Interviewer: The target is a RelE/StbE family addiction module toxin.

Target sequence: MTYKLLRHKDFTAEWEKLPVAIRDQFKKKLVKVIEQPHIPKNMLRGDLAGCYKIKLLKAGVRLVYQVKDNEVVILLITVGKRADSIVYDEAKKRIKD

Starting minibinder: HPYGDKYEEFDLKLEKGPPLAYLVRVAAAVVLDDHLEAVIDGAAEMRRQGKSDAEVRAFQKEGRKIYREIKRAFEIEIRAAERRDRRNARNQ

Predicted structure:
């Protein structure tokens, strides 16, 4: 079952700051995610329950997505540097919309 | 859809149009990242199981060796892809 991808409007600016090669690496990982978005080792907890992370370790960047199984949709919430909690703090704000 | 004005469609089409070598480089970066994550996760699991520091370091050393082997294999593929790209460019 293939999930539809949507991105939060604020995700767009963060995404556009990434180098093209980094964006394409995330897209290659997302090709697998849209077929099976529930990856237990990447599951976030607490206020981010229902969300998952995708990491690019070499680039030091993380992407947060939320799964909506009833609508068969994946919401791309935020992307940013892993160096701090800003990515997760932004995700918390955006999933409350 | 119910996500209205706050969300928009996201396209998985690659940003840069491919020469073949670029596609191999993107694939290599993803595979190598996945390998590093597996080594990190494996080391963490060994520590949870009570393995010694020496055992964990040996696991990580083997992980680095395999990383270099994977990277070298991709470098061979990239050079092959570059040759094919040059041949394709001559036919344009």
């Amino acid at each position: 079952m293939t999930y539809k991808l949507l991105r939060h409007k604020d995700f767009t600016a963060e995404w556009e700051k990434l180098p093209v090669a980094i964006r394409d690496q995330f897209k290659k990982k997302l090709v697998k995610v849209i077929e099976q978005p529930h990856i237990p080792k990447n599951m976030l907890r607490g206020d981010l329950a229902g969300c998952y992370k995708i990491k690019l370790l070499k680039a030091g960047v993380r992407l947060v997505y939320q799964v909506k199984d009833n609508e068969v949709v994946i919401l791309l919430i935020t992307v940013g540097k892993r160096a701090d909690s800003i990515v997760y703090d932004e995700a918390k704000k955006r999933i409350k919309d | 859809h119910p996500y209205g004005d706050k969300y928009e469609e996201f396209d998985l089409k690659l940003e840069k149009g491919p020469p073949l070598a670029y596609l191999v480089r993107v694939a290599a970066a993803v595979v190598l990242d996945d390998h590093l994550e597996a080594v990190i996760d494996g080391a963490a699991e060994m520590r949870r199981q009570g393995k010694s520091d020496a055992e964990v370091r040996a696991f990580q050393k083997e992980g680095r060796k395999i990383y270099r082997e994977i990277k070298r294999a991709f470098e061979i593929e990239i050079r092959a892809a570059e040759r094919r790209d040059r041949r394709n460019a001559r036919n344009q």

Designer: Nothing here is measured; structures and binding effects alike are computational predictions.

Interviewer: Methionine in place of the binder's Asp33: good idea or bad idea for binding?

Designer: Bad idea; predicted binding drops. The aspartate, on the binder's first helix, rests against target Leu56 and Leu57 and hydrogen-bonds to the backbone of Leu57 and Lys58. Methionine is poorly suited to such bonds, though the variant cannot be placed reliably, so its contacts are unknown.

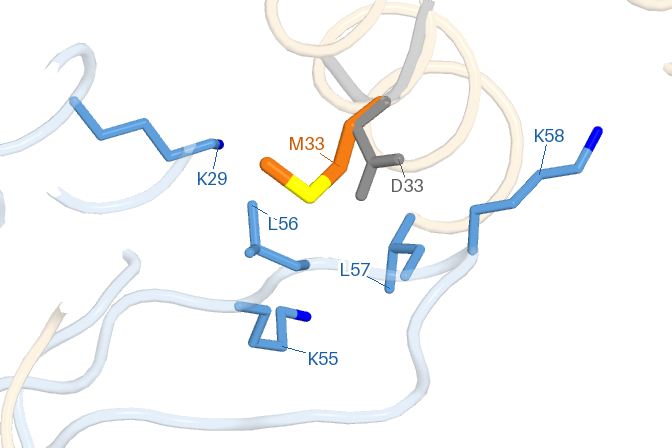
Methionine in place of Asp33, overlaid on the earlier pose near target Leu57 and Lys58, with the old side chain gray, the new orange and target residues blue. Only one of the repeated predictions is pictured each time, with dashes for its possible hydrogen bonds; the text follows the consensus of the predictions, so the two can differ.

Interviewer: Would you keep or drop aspartate in place of Ala27?

Designer: Keep it; predicted binding improves. On the first helix, alanine only grazes target Lys28, whereas aspartate forms a salt bridge with it. Giving that positive charge a partner probably explains the gain. This variant becomes the incumbent, the design to build on and beat.

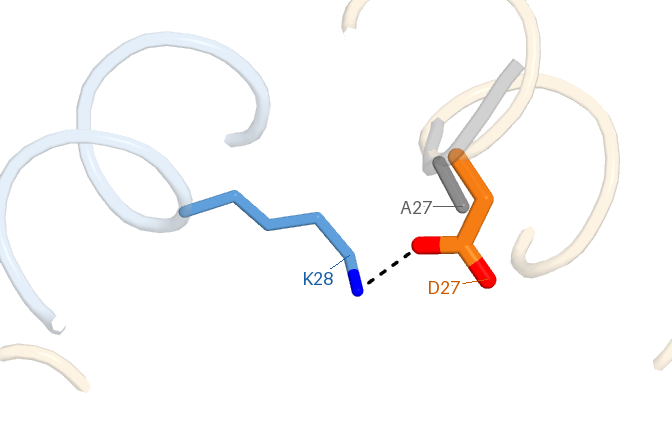
Aspartate in place of Ala27, beside target Lys28.

Interviewer: Does valine in place of Ala29 disrupt association with the target?

Designer: Yes, modelled association weakens. Both side chains lean from the first helix onto target Gln25, and binder Asp33 even gains a salt bridge to target Lys29. The contacts don't explain the loss, though branched valine generally suits helices less well than alanine.

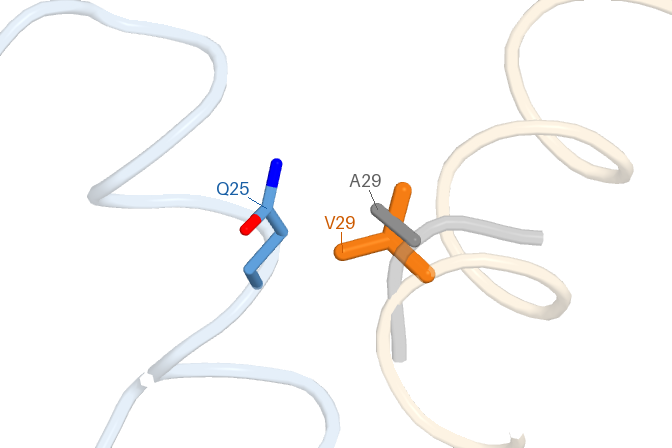
Valine in place of Ala29, beside target Gln25.

Interviewer: Suppose serine stands in place of Asp33. Is this a poorer binder?

Designer: Yes, a far poorer one, by prediction. Serine keeps the hydrogen bond to the backbone of target Leu57, but loses the one to Lys58 and the packing against Leu56 and Leu57. A small hydroxyl apparently cannot cover for the carboxylate.

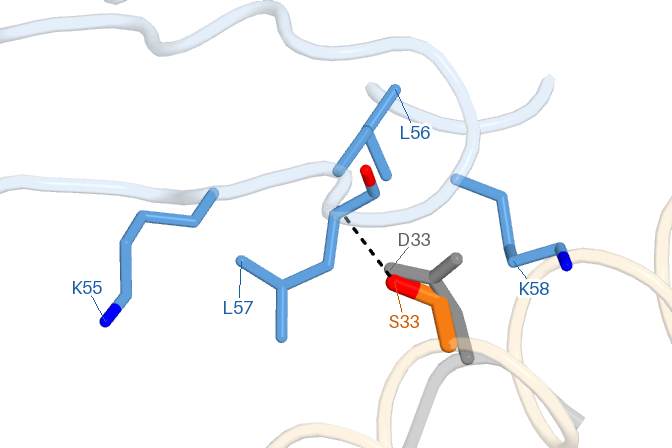
Serine in place of Asp33, with target Lys55 through Lys58.

Interviewer: Aspartate in place of Glu15, with valine in place of Tyr22: good idea or bad?

Designer: Bad; computed affinity falls. Glu15, in a binder loop, touches target Val20 and Asp24 and forms salt bridges with Arg23 and Lys27. Tyr22, on the first helix, touches target Ala21 and hydrogen-bonds to Asp24. Neither shorter replacement holds a steady contact, and this trial cannot divide the blame.

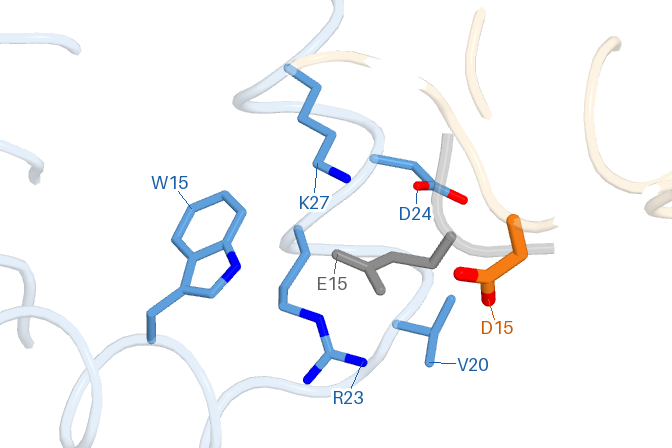
Aspartate in place of Glu15, near target Val20, Arg23, Asp24 and Lys27.

Interviewer: Keep or drop glycine in place of Asp33?

Designer: Drop it; predicted binding suffers. Glycine only brushes target Leu57, and both hydrogen bonds to the target backbone disappear. It may also loosen the helix.

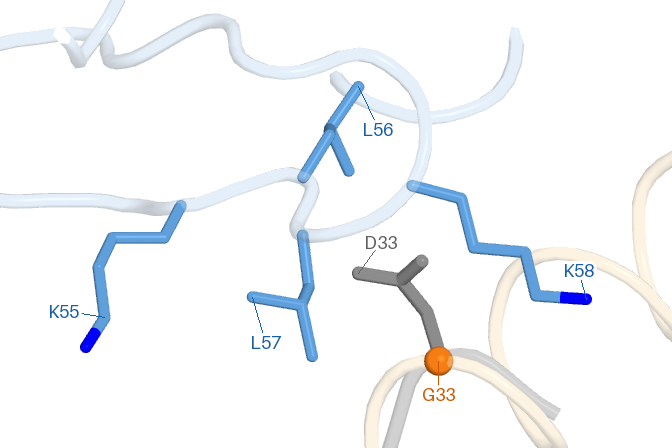
Glycine in place of Asp33, with target Lys55 through Lys58.

Interviewer: Do leucine in place of Tyr7 and phenylalanine in place of Asp33 disrupt association?

Designer: Yes, severely, in the prediction. Tyr7, on the binder's strand, lies against target Leu6, Arg7, His8, Leu75 and Ile77. The pair removes both that ring and the hydrogen-bonding aspartate. No trustworthy bound arrangement emerges, so the new contacts are unknown.

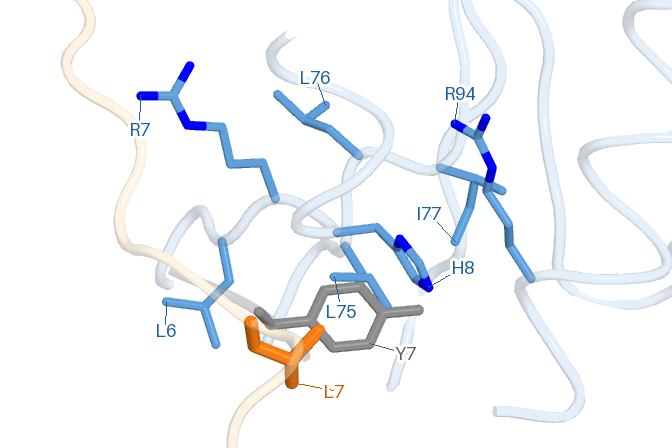
Leucine in place of Tyr7, near target Leu6, His8, Leu75 and Ile77.

Interviewer: Would glutamine in place of Asp33 make a poorer binder?

Designer: Yes, a much poorer one is predicted. Glutamine still touches target Leu56 and Leu57, but bonds to the backbone of Lys55 and Leu57, leaving Lys58. Binder Phe10 also loses contact with target Phe11. Aspartate's charge and short reach seem to matter beside this lysine-rich stretch, though the contacts don't explain why glycine costs less.

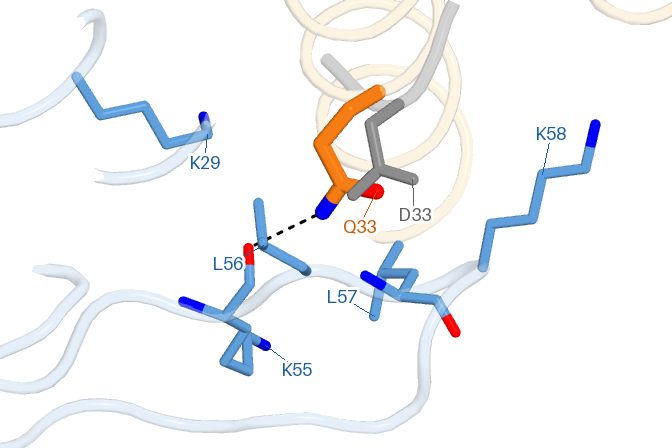
Glutamine in place of Asp33, with target Lys29 and Lys55 through Lys58.

Interviewer: Glycine in place of Lys16, plus glutamate in place of Gly17: good idea or bad?

Designer: Good idea; predicted affinity rises sharply, and both mutations join Asp27 in the incumbent. Neither new loop residue holds a steady target contact. The old lysine's contact with target Val20 goes, binder Glu15 lets go of target Val20 and Arg23, and binder Lys6 gains a hydrogen bond to the backbone of target Asp97. That hardly explains so large a gain. Perhaps moving the glycine eases the loop, or the added negative charge suits this basic surface.

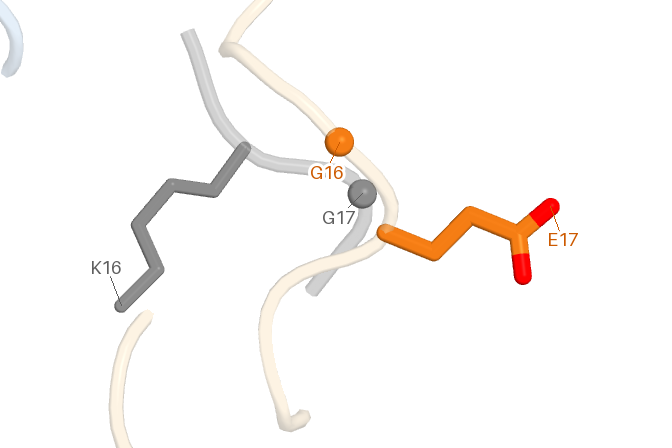
Glycine in place of Lys16 and glutamate in place of Gly17, with the old binder overlaid on the new pose.

Interviewer: Would you keep lysine in place of both Leu23 and Glu69?

Designer: Drop it; modelled binding suffers badly. These positions, on the first and second helices, have no steady target contact before or after. Yet binder Tyr22 and Val26 lose hold of target Asp24, while the loop gains contacts with target Val20, Lys27 and Lys28. That suggests an indirect shift in how the first helix sits.

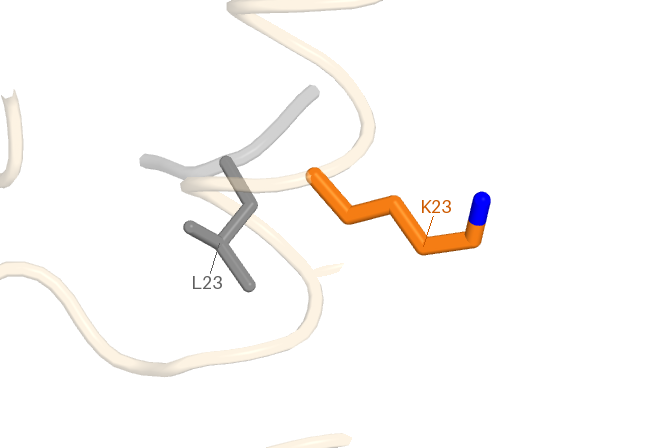
Lysine in place of Leu23, with the old binder overlaid on the new pose.

Interviewer: Do arginine in place of Glu8 and phenylalanine in place of Tyr67 disrupt association?

Designer: No, predicted association is essentially unaffected, and the incumbent stays. On the strand, arginine loses the salt bridge to target Arg7 and the hydrogen bond to Thr12, but keeps the backbone pairing and packing with Arg7. On the second helix, phenylalanine lacks the hydroxyl that bonds to target Lys58. Those side-chain bonds look dispensable.

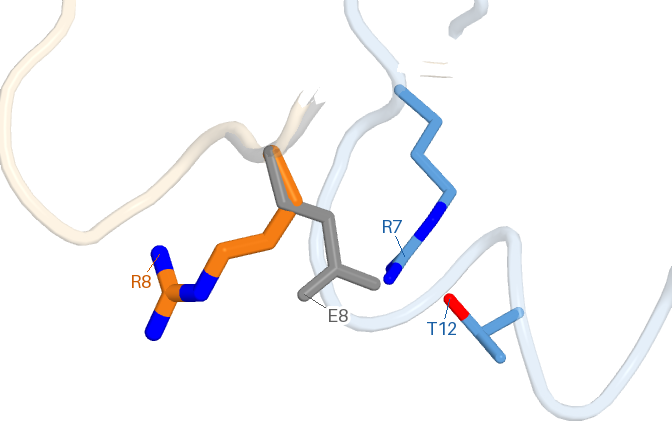
Arginine in place of Glu8, with target Arg7 and Thr12.

Interviewer: Suppose we have phenylalanine in place of Tyr3 and glutamate in place of Leu20. A poorer binder?

Designer: Yes, far poorer, as computed. In the opening loop, phenylalanine keeps tyrosine's contacts with target Leu6, Lys68 and Leu75 and adds Glu71 and Val73. Position 20, on the first helix, has no steady target contact either way, but nearby Tyr22 loses target Asp24. A charge replacing leucine may unsettle that helix, although this trial alone cannot say.

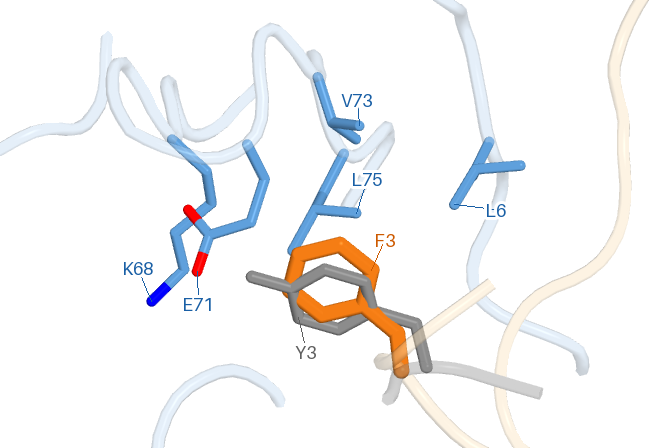
Phenylalanine in place of Tyr3, with target Leu6, Lys68, Glu71, Val73 and Leu75.

Interviewer: Is glycine in place of Tyr22 a good idea or a bad one?

Designer: A bad one; expected binding drops. The packing and hydrogen bond with target Asp24 vanish along with the side chain. New loop contacts with target Trp15, Arg23 and Lys27 apparently fail to compensate.

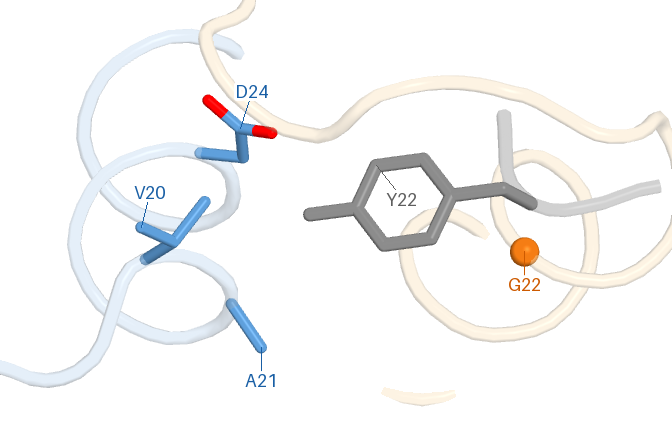
Glycine in place of Tyr22, with target Val20, Ala21 and Asp24.

Interviewer: Keep or drop phenylalanine in place of Tyr3 with lysine in place of Glu69?

Designer: Either way; predicted binding hardly shifts, so the incumbent stands. The ring again adds target Glu71 and Val73, and position 69 still has no steady contact. Since these mutations are tolerated together, suspicion for the earlier large losses falls on replacing binder Leu20 and Leu23.

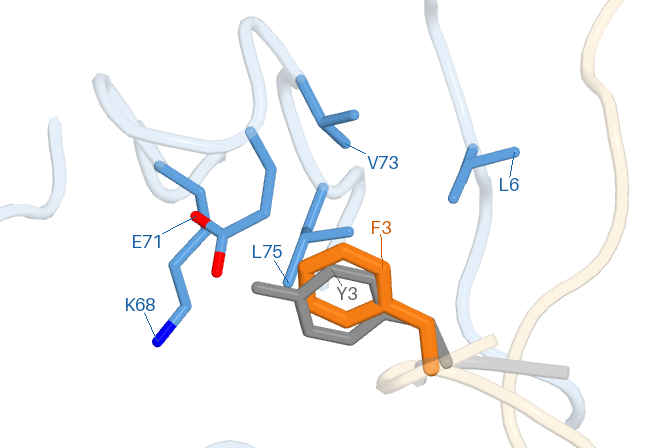
Phenylalanine in place of Tyr3, near target Leu6, Glu71 and Val73.

Interviewer: Does lysine in place of Asp11 disrupt association?

Designer: No, modelled association is about the same, and the mutation isn't carried forward. This loop position loses its backbone hydrogen bond to target Lys27 and now only skims that residue. Neither the bond nor the negative charge seems essential.

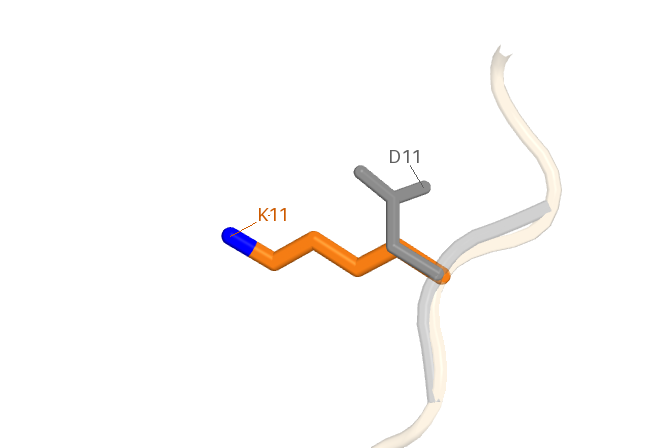
Lysine in place of the binder's Asp11.

Interviewer: With glutamine in place of both Tyr7 and Asp33, is the binder poorer?

Designer: Yes, predicted to be far poorer. Binder Gln7 keeps target Leu6 and Leu75 but loses Arg7, His8 and Ile77, while binder Gln33 again misses the backbone of target Lys58. Gln33 alone is very costly in the earlier trial, so Gln7's share is unclear.

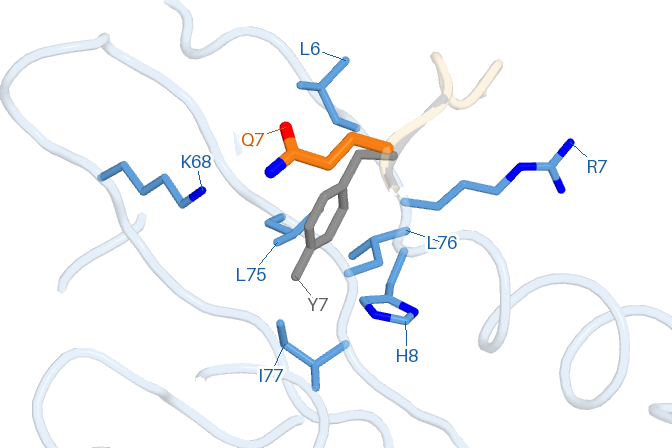
Glutamine in place of Tyr7, near target Leu6, Arg7, His8, Leu75 and Ile77.

Interviewer: Tryptophan in place of Leu12, and isoleucine in place of Asp27: good idea or bad?

Designer: Bad; computed affinity falls steeply. Leu12 reaches from the binder's loop into a largely hydrophobic patch of target Leu5, Lys27, Leu30, Val31 and Ile34. Tryptophan may be too bulky there, and isoleucine cannot form the salt bridge to target Lys28. Without a dependable pose, either explanation is possible.

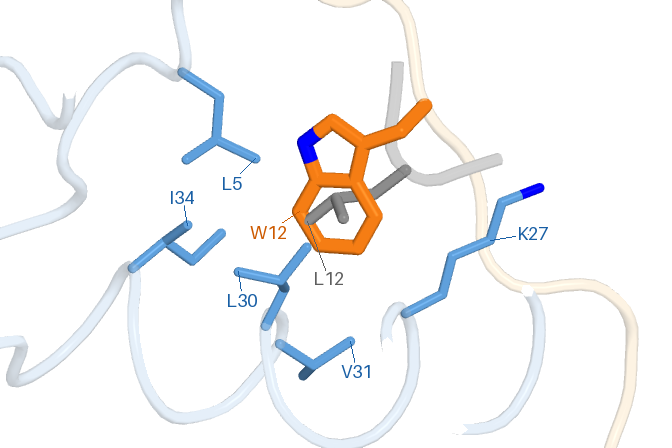
Tryptophan in place of Leu12, with target Leu5, Lys27, Leu30, Val31 and Ile34.

Interviewer: Would you keep phenylalanine in place of Tyr3 by itself?

Designer: Either way; predicted binding holds steady, and the incumbent retains tyrosine. Both rings touch target Leu6, Lys68 and Leu75, so the hydroxyl appears unnecessary, and the extra contacts with Glu71 and Val73 bring no evident benefit. This strengthens the case against glutamate at binder position 20.

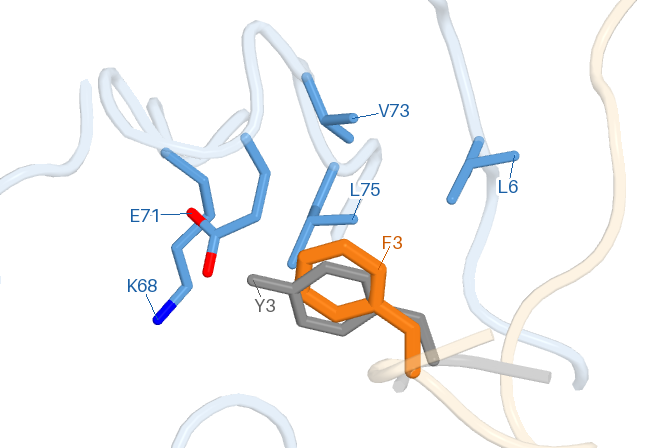
Phenylalanine in place of Tyr3, near target Leu6, Lys68 and Leu75.

Interviewer: Suppose tryptophan sits in place of Tyr7 and tyrosine in place of Leu12. Is that a poorer binder?

Designer: No, about as good in the prediction, leaving the incumbent in place. Tryptophan keeps target Arg7, His8, Leu75 and Ile77 but loses Leu6. Tyrosine keeps target Leu5, Val31 and Ile34 but loses Lys27 and Leu30, the latter picked up by binder Phe10. Both sites seem to accept a larger aromatic side chain, at least in this combination.

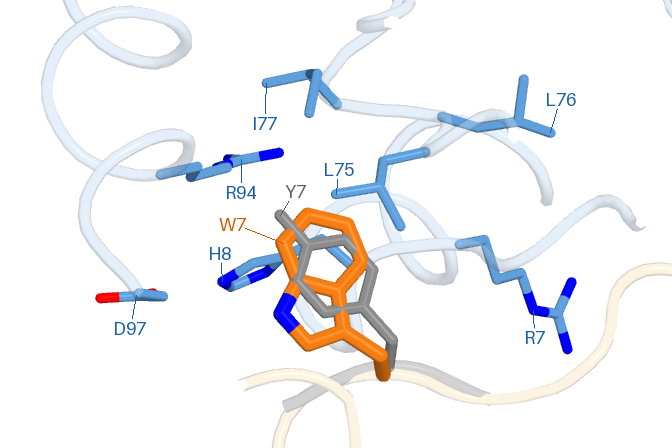
Tryptophan in place of Tyr7, near target Arg7, His8, Leu75 and Ile77.

Interviewer: Which design is best overall?

Designer: The one with aspartate in place of Ala27, glycine in place of Lys16 and glutamate in place of Gly17. It is predicted to bind far better than the start, with a confidently modelled interface.

Final sequence: HPYGDKYEEFDLKLEGEPPLAYLVRVDAAVVLDDHLEAVIDGAAEMRRQGKSDAEVRAFQKEGRKIYREIKRAFEIEIRAAERRDRRNARNQ

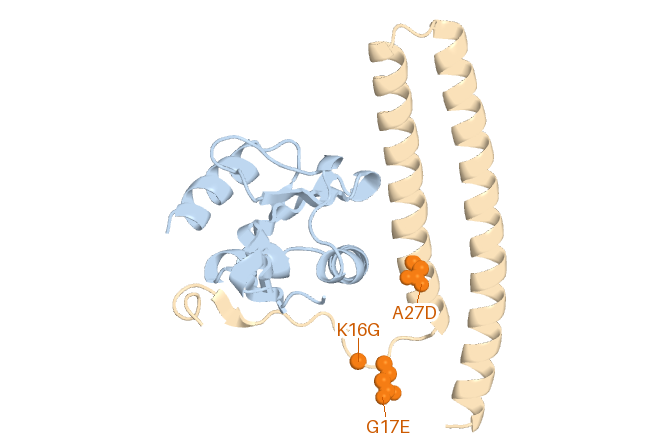
The final complex, with the target pale blue, the binder pale orange and the changed side chains as orange spheres.

Interviewer: What does this target want from a binder?

Designer: The predictions favor an extended segment paired with the target backbone at Leu5, Arg7 and Lys9, with aromatic or hydrophobic side chains at binder positions 3, 7, 10 and 12. Phe10 is untested, and positions 7 and 12 change only in paired mutations. They also favor an acidic helix facing the target's lysines: binder Asp27 for target Lys28 and, above all, binder Asp33 for the target backbone at Leu57 and Lys58. Binder Tyr22 is preferred against target Asp24, as is the pair of Gly16 and Glu17 in the loop.

They argue against replacing binder Asp33, stripping Tyr22 of its ring or putting valine at 29. Charges at Leu20 and Leu23 are probably best avoided too, even though neither residue steadily touches the target.